User: How can a binder cover a surface that mixes greasy side chains, charges and backbone groups, and still make up for the water it displaces? The target is a bacterial EVE domain protein, and the binder is a 77-residue minibinder.

Target: MKHWLFKTEPDVFSIDDLYKAPSRIAPWEGVRNYQARNFLRDSIQKGDLILFYHSRINPLSIVGIAEVAKPGYPDHFAFDPSHKYFDPKSKPENPTWYMVDIKFKKSFPNLLRRKK

Starting binder: MELKVMKIENGRLVPDQEELKKMTDEELDKGKDDFIIWRDEAPEPDFESPEWRFLEGYAKTIYEYANYLIDKEEAEQ

Backbone model:
């Protein structure tokens, strides 16, 4: 069982967005560097643990934890010419880019809706 | 449990920069965890920086600490 660090910006996809997703599971798409793509395609496994964090101008912040719900599969947004993650070199028969699904586990309370 | 190189700031777990500066290259190189860095178009981090070497090298320890701190904070509510 491996531990992974998943980086996103809060305005792109927040820990609260994951918490609010159906069944608290969401796809993690838009990975467009070969190092991370290779990890998604070849190494990441269902049940692996995730440090979920946000980056801004400030240093990295760990905001919660998640787990891999579905291991690497082709990033279909790469095939869609109308999508911001389109890559004309990625083909369904030989995909360049991969994505995973992740499931919420827990987060610091103040980062979700107000509590108590 | 305590991890001196990490602290809570504004309800988030962040590296303590003063403690991070005290880590030696030997300590940073002992970390052997791997993890994925997802980017939504941002430039890659400086993988040679002490912060990234710590985050990548100690991902399991940091996960366990984060898990503990979240449970503790919830129990104190």
């Amino acid at each position: 069982m491996k531990h992974w660090l998943f980086k996103t910006e809060p305005d792109v996809f927040s820990i609260d967005d994951l918490y609010k997703a159906p069944s608290r599971i969401a796809p993690w798409e838009g990975v467009r560097n070969y190092q991370a793509r290779n990890f998604l395609r070849d190494s990441i496994q269902k049940g692996d643990l995730i440090l979920f964090y946000h980056s801004r101008i400030n240093p990295l912040s760990i905001v919660g934890i998640a787990e891999v719900a579905k291991p690497g599969y082709p990033d279909h947004f790469a095939f869609d010419p109308s999508h911001k993650y389109f890559d004309p070199k990625s083909k369904p028969e030989n995909p360049t880019w991969y994505m995973v699904d992740i499931k919420f586990k827990k987060s610091f309370p103040n980062l979700l809706r107000r509590k108590k | 449990m305590e991890l001196k190189v990490m602290k809570i700031e504004n309800g988030r777990l962040v590296p303590d920069q003063e403690e991070l500066k005290k880590m030696t290259d030997e300590e940073l190189d002992k970390g052997k965890d791997d993890f994925i860095i997802w980017r939504d178009e941002a430039p890659e981090p400086d993988f040679e920086s002490p912060e990234w070497r710590f985050l990548e090298g100690y991902a399991k320890t940091i996960y366990e600490y984060a898990n503990y701190l979240i449970d503790k904070e919830e129990a104190e509510q």

Model: Comparing variants shows which chemistry suits each part of that surface. The structures and binding outcomes here are all computed predictions, not experimental measurements. Each round edits the working design, meaning the best binder so far, and is judged against it.

User: The first round changes binder Glu51 to Arg, in helix 3. The glutamate hydrogen-bonds to the backbone of target Leu60. What is the net effect on binding?

Model: A large predicted loss, so Glu51 stays. The variant cannot be placed reliably on the target. Losing the hydrogen bond or reversing the charge may unsettle this particular design, but the cause is uncertain.

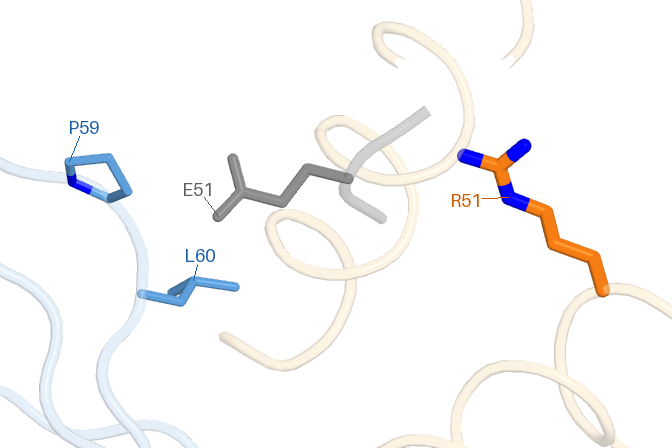
Glu51 to Arg, overlaid on the earlier pose, with the old side chain gray, the new one orange, and target Pro59 and Leu60 blue. In every panel, a dashed line is a polar contact in that particular model; the discussion ignores those that don't recur across predictions.

User: Binder Ala66 lightly brushes target Leu51, Ile62 and Ile65. How does Ala66 to Gly compare with the working design?

Model: Its predicted affinity falls far short, and the edit is dropped. No dependable bound arrangement emerges. Glycine probably loosens helix 3, besides removing a methyl group from a hydrophobic patch.

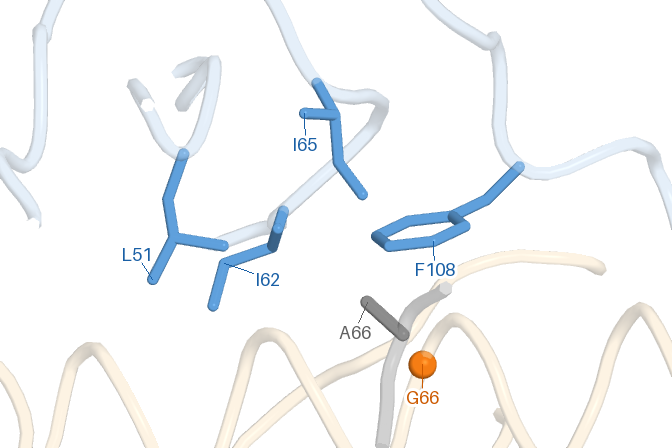
Ala66 to Gly, with target Leu51, Ile62, Ile65 and Phe108.

User: In the binder's loop, Ala42 just grazes target Lys7. Would Ala42 to Asp bind better or worse?

Model: Better, by prediction, so Asp42 joins the working design. It lies against target Lys7 and Thr8, forms a salt bridge with that lysine and hydrogen-bonds to target Ser55. These partners likely outweigh repulsion from nearby target Glu9. Binder Glu41 and Glu51 also gain hydrogen bonds to target Tyr85 and Tyr53, respectively.

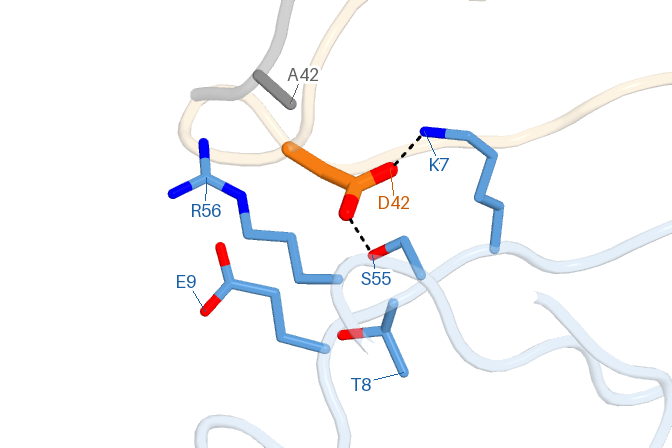
Ala42 to Asp, with target Lys7, Thr8, Glu9, Ser55 and Arg56.

User: Binder Ala59, in helix 3, rests against target His3. Does Ala59 to Ser help or hurt?

Model: Neither, in the model, and the edit is not kept. Serine only skims target His3 and Leu51, so its hydroxyl seems to add nothing useful.

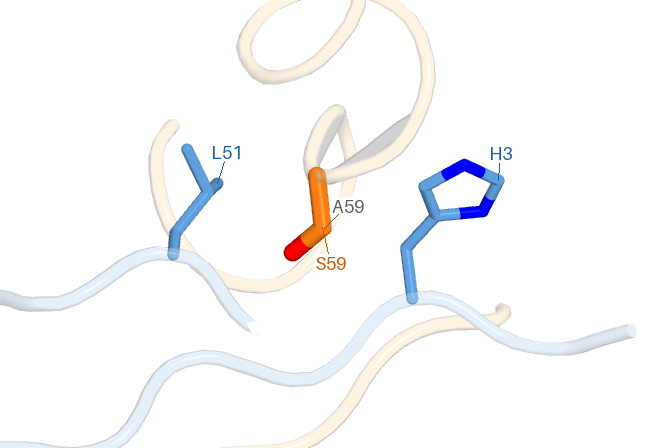
Ala59 to Ser, with target His3 and Leu51.

User: Next come Arg12 to Lys and Asn67 to Asp together. Binder Arg12, in strand 2, contacts target Ile57, Ser61 and Leu111. Binder Asn67, in helix 3, touches target Ile65 and hydrogen-bonds to target Lys106. Is the pair expected to enhance or reduce affinity?

Model: It is expected to do neither, so the working design stands. Lys12 keeps those neighbors and adds target Val63, while Asp67 stays against target Ile65 and forms a salt bridge with target Lys106. Both edits may be tolerated, or their effects may cancel.

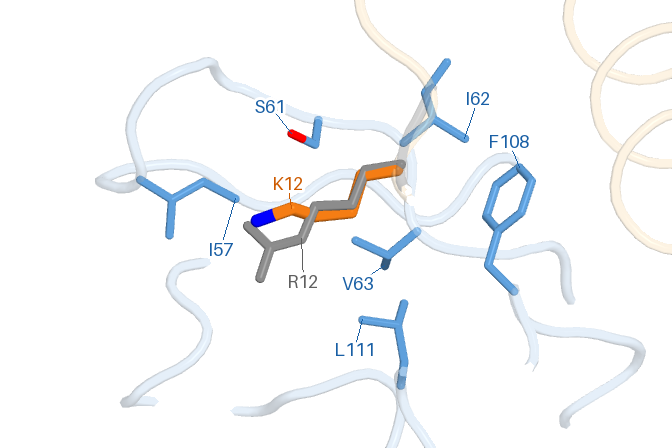
Arg12 to Lys, with target Ile57, Ser61, Val63 and Leu111.

User: Pro45, in the binder's loop, leans on target Lys7. Does Pro45 to Asp make the binder less effective?

Model: Yes, it is predicted to be less effective, and Pro45 stays. Asp45 gains a salt bridge to target Lys7, but binder Asp40 loses its backbone bond to target Gly30, and binder Glu41 its hydrogen bond to target Tyr85. Proline's rigidity may be worth more than the new charge pair.

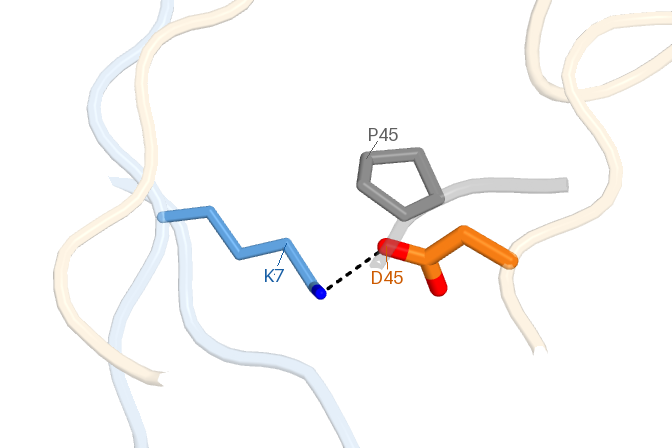
Pro45 to Asp, with target Lys7.

User: Binder Ile8, in strand 1, sits against target Phe108. What is the net effect of Ile8 to Glu?

Model: Essentially none on computed binding, so Ile8 remains. Glutamate hardly reaches the ring, suggesting that this contact contributes little.

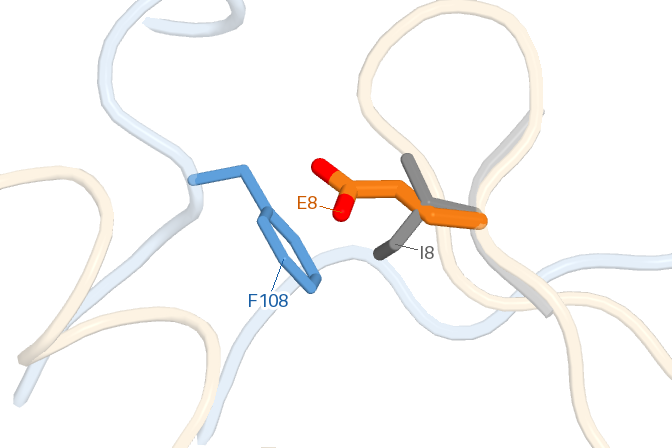
Ile8 to Glu, with target Phe108.

User: Back at binder Ala59, beside target His3, how does Ala59 to Met compare?

Model: It outperforms the working design in predicted affinity and is carried forward. Methionine reaches target His3, Trp4, Leu5 and Leu51, and binder Phe35 gains contact with target Gln35 and Ala36. The long nonpolar chain probably fills space that alanine and serine leave empty.

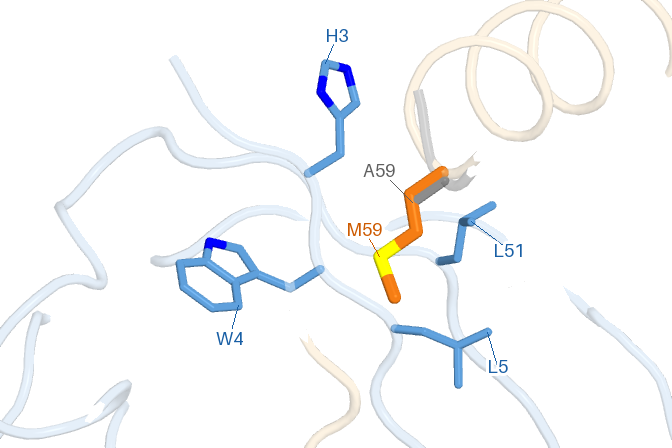
Ala59 to Met, with target His3, Trp4, Leu5 and Leu51.

User: Binder Glu74, late in helix 3, makes only glancing contact with target Pro109. Does Glu74 to Gly help or hurt?

Model: It hurts predicted binding and is dropped. Glycine has no lasting target contact, and binder Arg39 loses its salt bridge to target Glu29. Local contacts explain little, though glycine may fray the helix end.

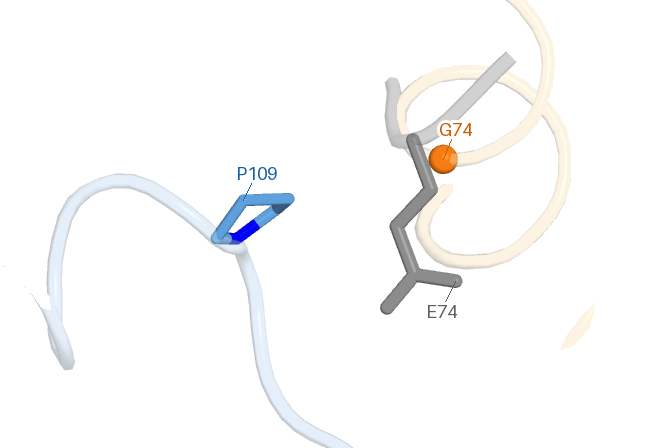
Glu74 to Gly, with target Pro109.

User: This round pairs Ile37 to Tyr with Tyr63 to Trp. Binder Ile37, in the loop, makes backbone hydrogen bonds with target Leu5 and Lys7 and touches target Phe6, Ala36 and Leu40. Binder Tyr63, in helix 3, covers target His3, Leu49, Ile50, Leu51 and Ile65. Should the pair enhance or reduce affinity?

Model: It is expected to reduce affinity greatly, so neither edit is kept. Tyr37 loses the backbone bonds and merely brushes target Lys7, Asn33 and Gln35, whereas Trp63 retains most of the old contacts. A bulky ring displacing the loop is plausible, but the two effects cannot be separated.

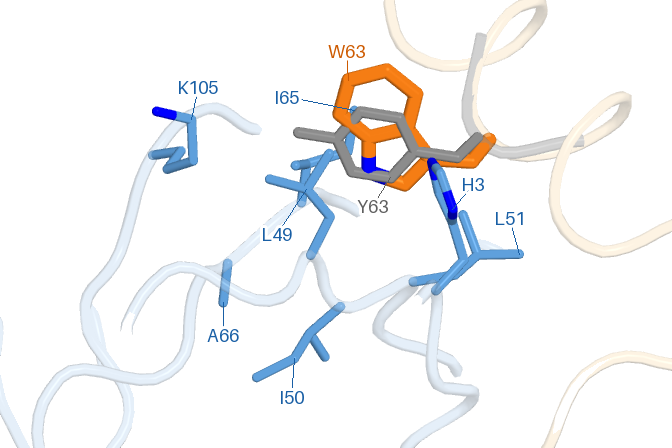
Tyr63 to Trp, with target His3, Leu49, Ile50, Leu51 and Ile65.

User: In the binder's loop, Asp34 touches target Lys2 and His3 and hydrogen-bonds to the latter's backbone. Binder Glu73, in helix 3, meets target Phe108 and Pro109. Do Asp34 to Ser and Glu73 to Met together make the binder less effective?

Model: No, the model finds it more effective, and both edits are adopted. Ser34 preserves the hydrogen bond with a smaller, neutral side chain. Met73 keeps the same nonpolar neighbors, which may suit it better than they suit glutamate. Either edit, or both, could supply the gain.

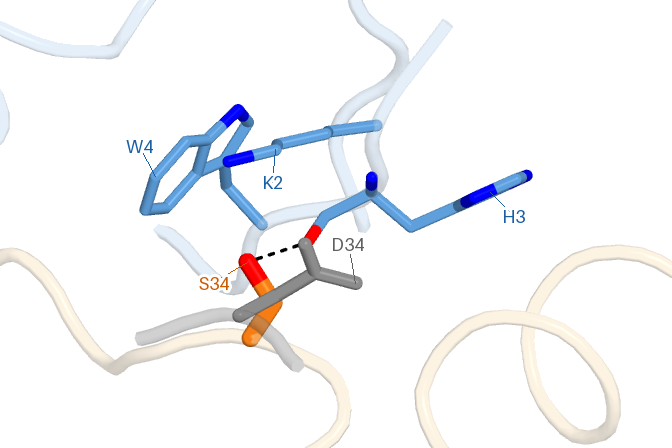
Asp34 to Ser, with target Lys2, His3 and Trp4.

User: Binder Ile36, also in the loop, presses against target Leu5. What is the net effect of Ile36 to Lys?

Model: A large loss in predicted binding, so Ile36 stays. Lysine only grazes target Leu5, Gln35, Ala36 and Phe39, and binder Ser34 loses its hydrogen bond to target His3. A charge probably fits poorly against the leucine and disturbs the adjoining loop.

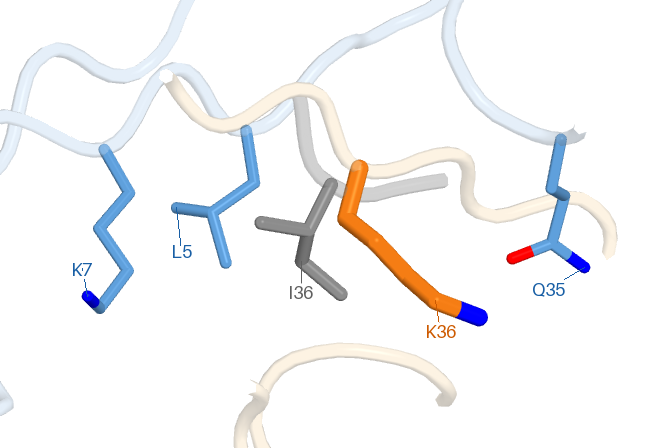
Ile36 to Lys, with target Leu5, Lys7 and Gln35.

User: Neighboring binder Phe35 contacts target Trp4, Gln35, Ala36 and Phe39, and pairs its backbone with target Leu5. How does Phe35 to Ile compare?

Model: It falls short in computed affinity and is set aside. Ile35 keeps the backbone bond and the aromatic partners but no longer reaches target Gln35 or Ala36. The broader ring apparently fills this space better.

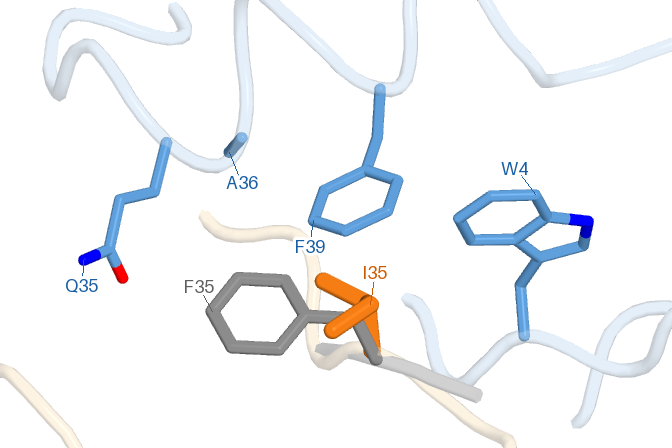
Phe35 to Ile, with target Trp4, Gln35, Ala36 and Phe39.

User: Binder Leu13, in strand 2, shares a backbone hydrogen bond with target Ile62 and nestles against it and target Phe108. Would Leu13 to Gln bind better or worse?

Model: Far worse, by prediction, so Leu13 remains. Glutamine loses those interactions and has only a faint contact with target Ser61. Burying a polar amide here is likely costly enough to disrupt the strand pairing too.

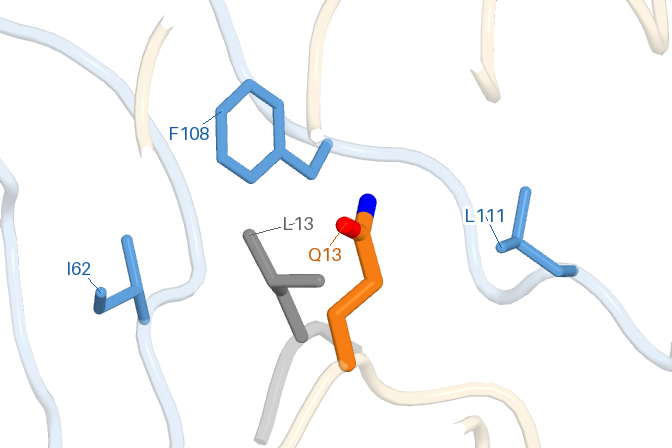
Leu13 to Gln, with target Ile62, Phe108 and Leu111.

User: The binder's own Ile62, in helix 3, touches target Leu51. Does Ile62 to Met help or hurt?

Model: It hurts modelled binding and is not kept. Methionine still touches target Leu51, so the contacts do not explain the loss.

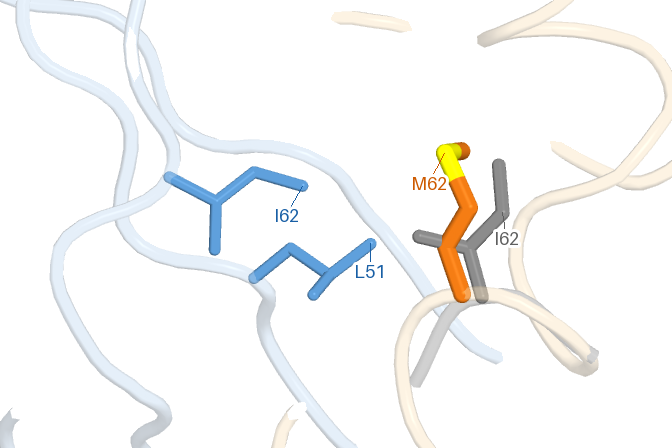
Binder Ile62 to Met, with target Leu51 and Ile62.

User: Now take Phe35 to Val with Glu51 to Arg. Binder Phe35 still contacts target Trp4, Gln35, Ala36 and Phe39, while binder Glu51 now scarcely reaches target Tyr53. Is the pair expected to enhance or reduce affinity?

Model: It is expected to reduce it, and both edits are dropped. Val35 keeps the backbone bond but, like isoleucine, loses target Gln35 and Ala36, which may contribute. Arg51 hydrogen-bonds to target Tyr53, so the first round's severe result seems to depend on the surrounding design.

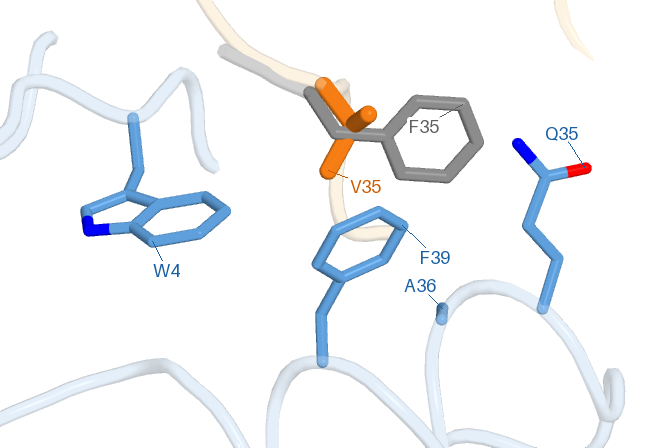
Phe35 to Val, with target Trp4, Gln35, Ala36 and Phe39.

User: Binder Arg12 now lies against target Ser61 and Val63. Binder Asp40, in the loop, pairs its backbone with target Gly30 and touches target Arg32. Do Arg12 to Pro and Asp40 to Lys together make the binder less effective?

Model: Yes, far less effective in the prediction, so neither is adopted. Pro12 touches target Ser61 and Leu111, and binder Leu13 loses its packing against target Ile62. Lys40 keeps the old contacts and adds target Tyr85. Proline may distort the strand, and lysine may be repelled by target Arg32, but their shares are unknown.

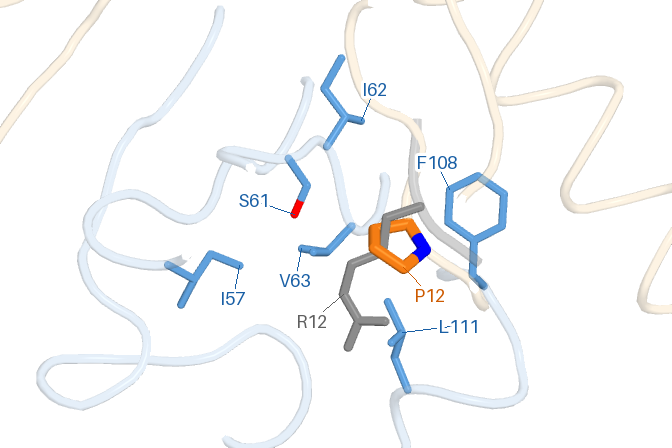
Arg12 to Pro, with target Ser61, Ile62, Val63 and Leu111.

User: Which design ranks best overall?

Model: The one carrying Ala42 to Asp, Ala59 to Met, Asp34 to Ser and Glu73 to Met. It is predicted to bind far better than the start, and its interface is modelled with confidence.

Final binder: MELKVMKIENGRLVPDQEELKKMTDEELDKGKDSFIIWRDEDPEPDFESPEWRFLEGYMKTIYEYANYLIDKMEAEQ

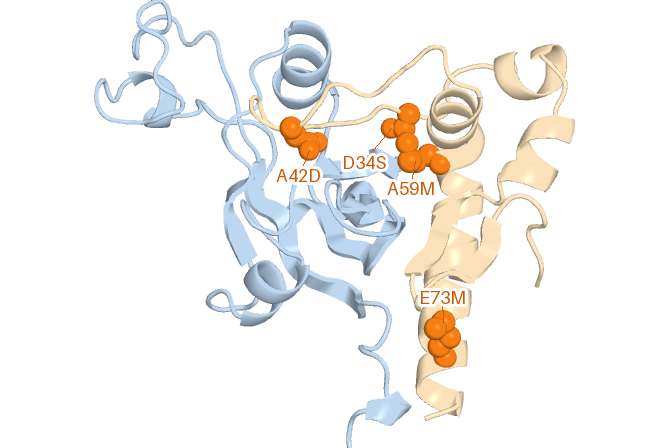
The final complex, with the target pale blue, the binder pale orange and the side chains that differ from the start as orange spheres.

User: What does this target want from a binder?

Model: The predictions favor backbone pairing supported by hydrophobic side chains. Binder Leu13 does this at target Ile62, as does the binder stretch Phe35, Ile36 and Ile37 along target Leu5 to Lys7, with a ring preferred at position 35.

On binder helix 3, they favor a long nonpolar residue at 59 and isoleucine at 62, both meeting target Leu51. Binder Tyr63 extends that patch, while binder Ile70 and Met73 cover target Phe108. At the polar edge, they favor aspartate at binder position 42, facing target Lys7 and Ser55, with proline retained at 45.

They argue against glycine in helix 3, polar or charged replacements at binder positions 13 and 36, and smaller side chains at 35. Tyrosine at 37 and proline at 12 are also suspect, though each appears only alongside another edit.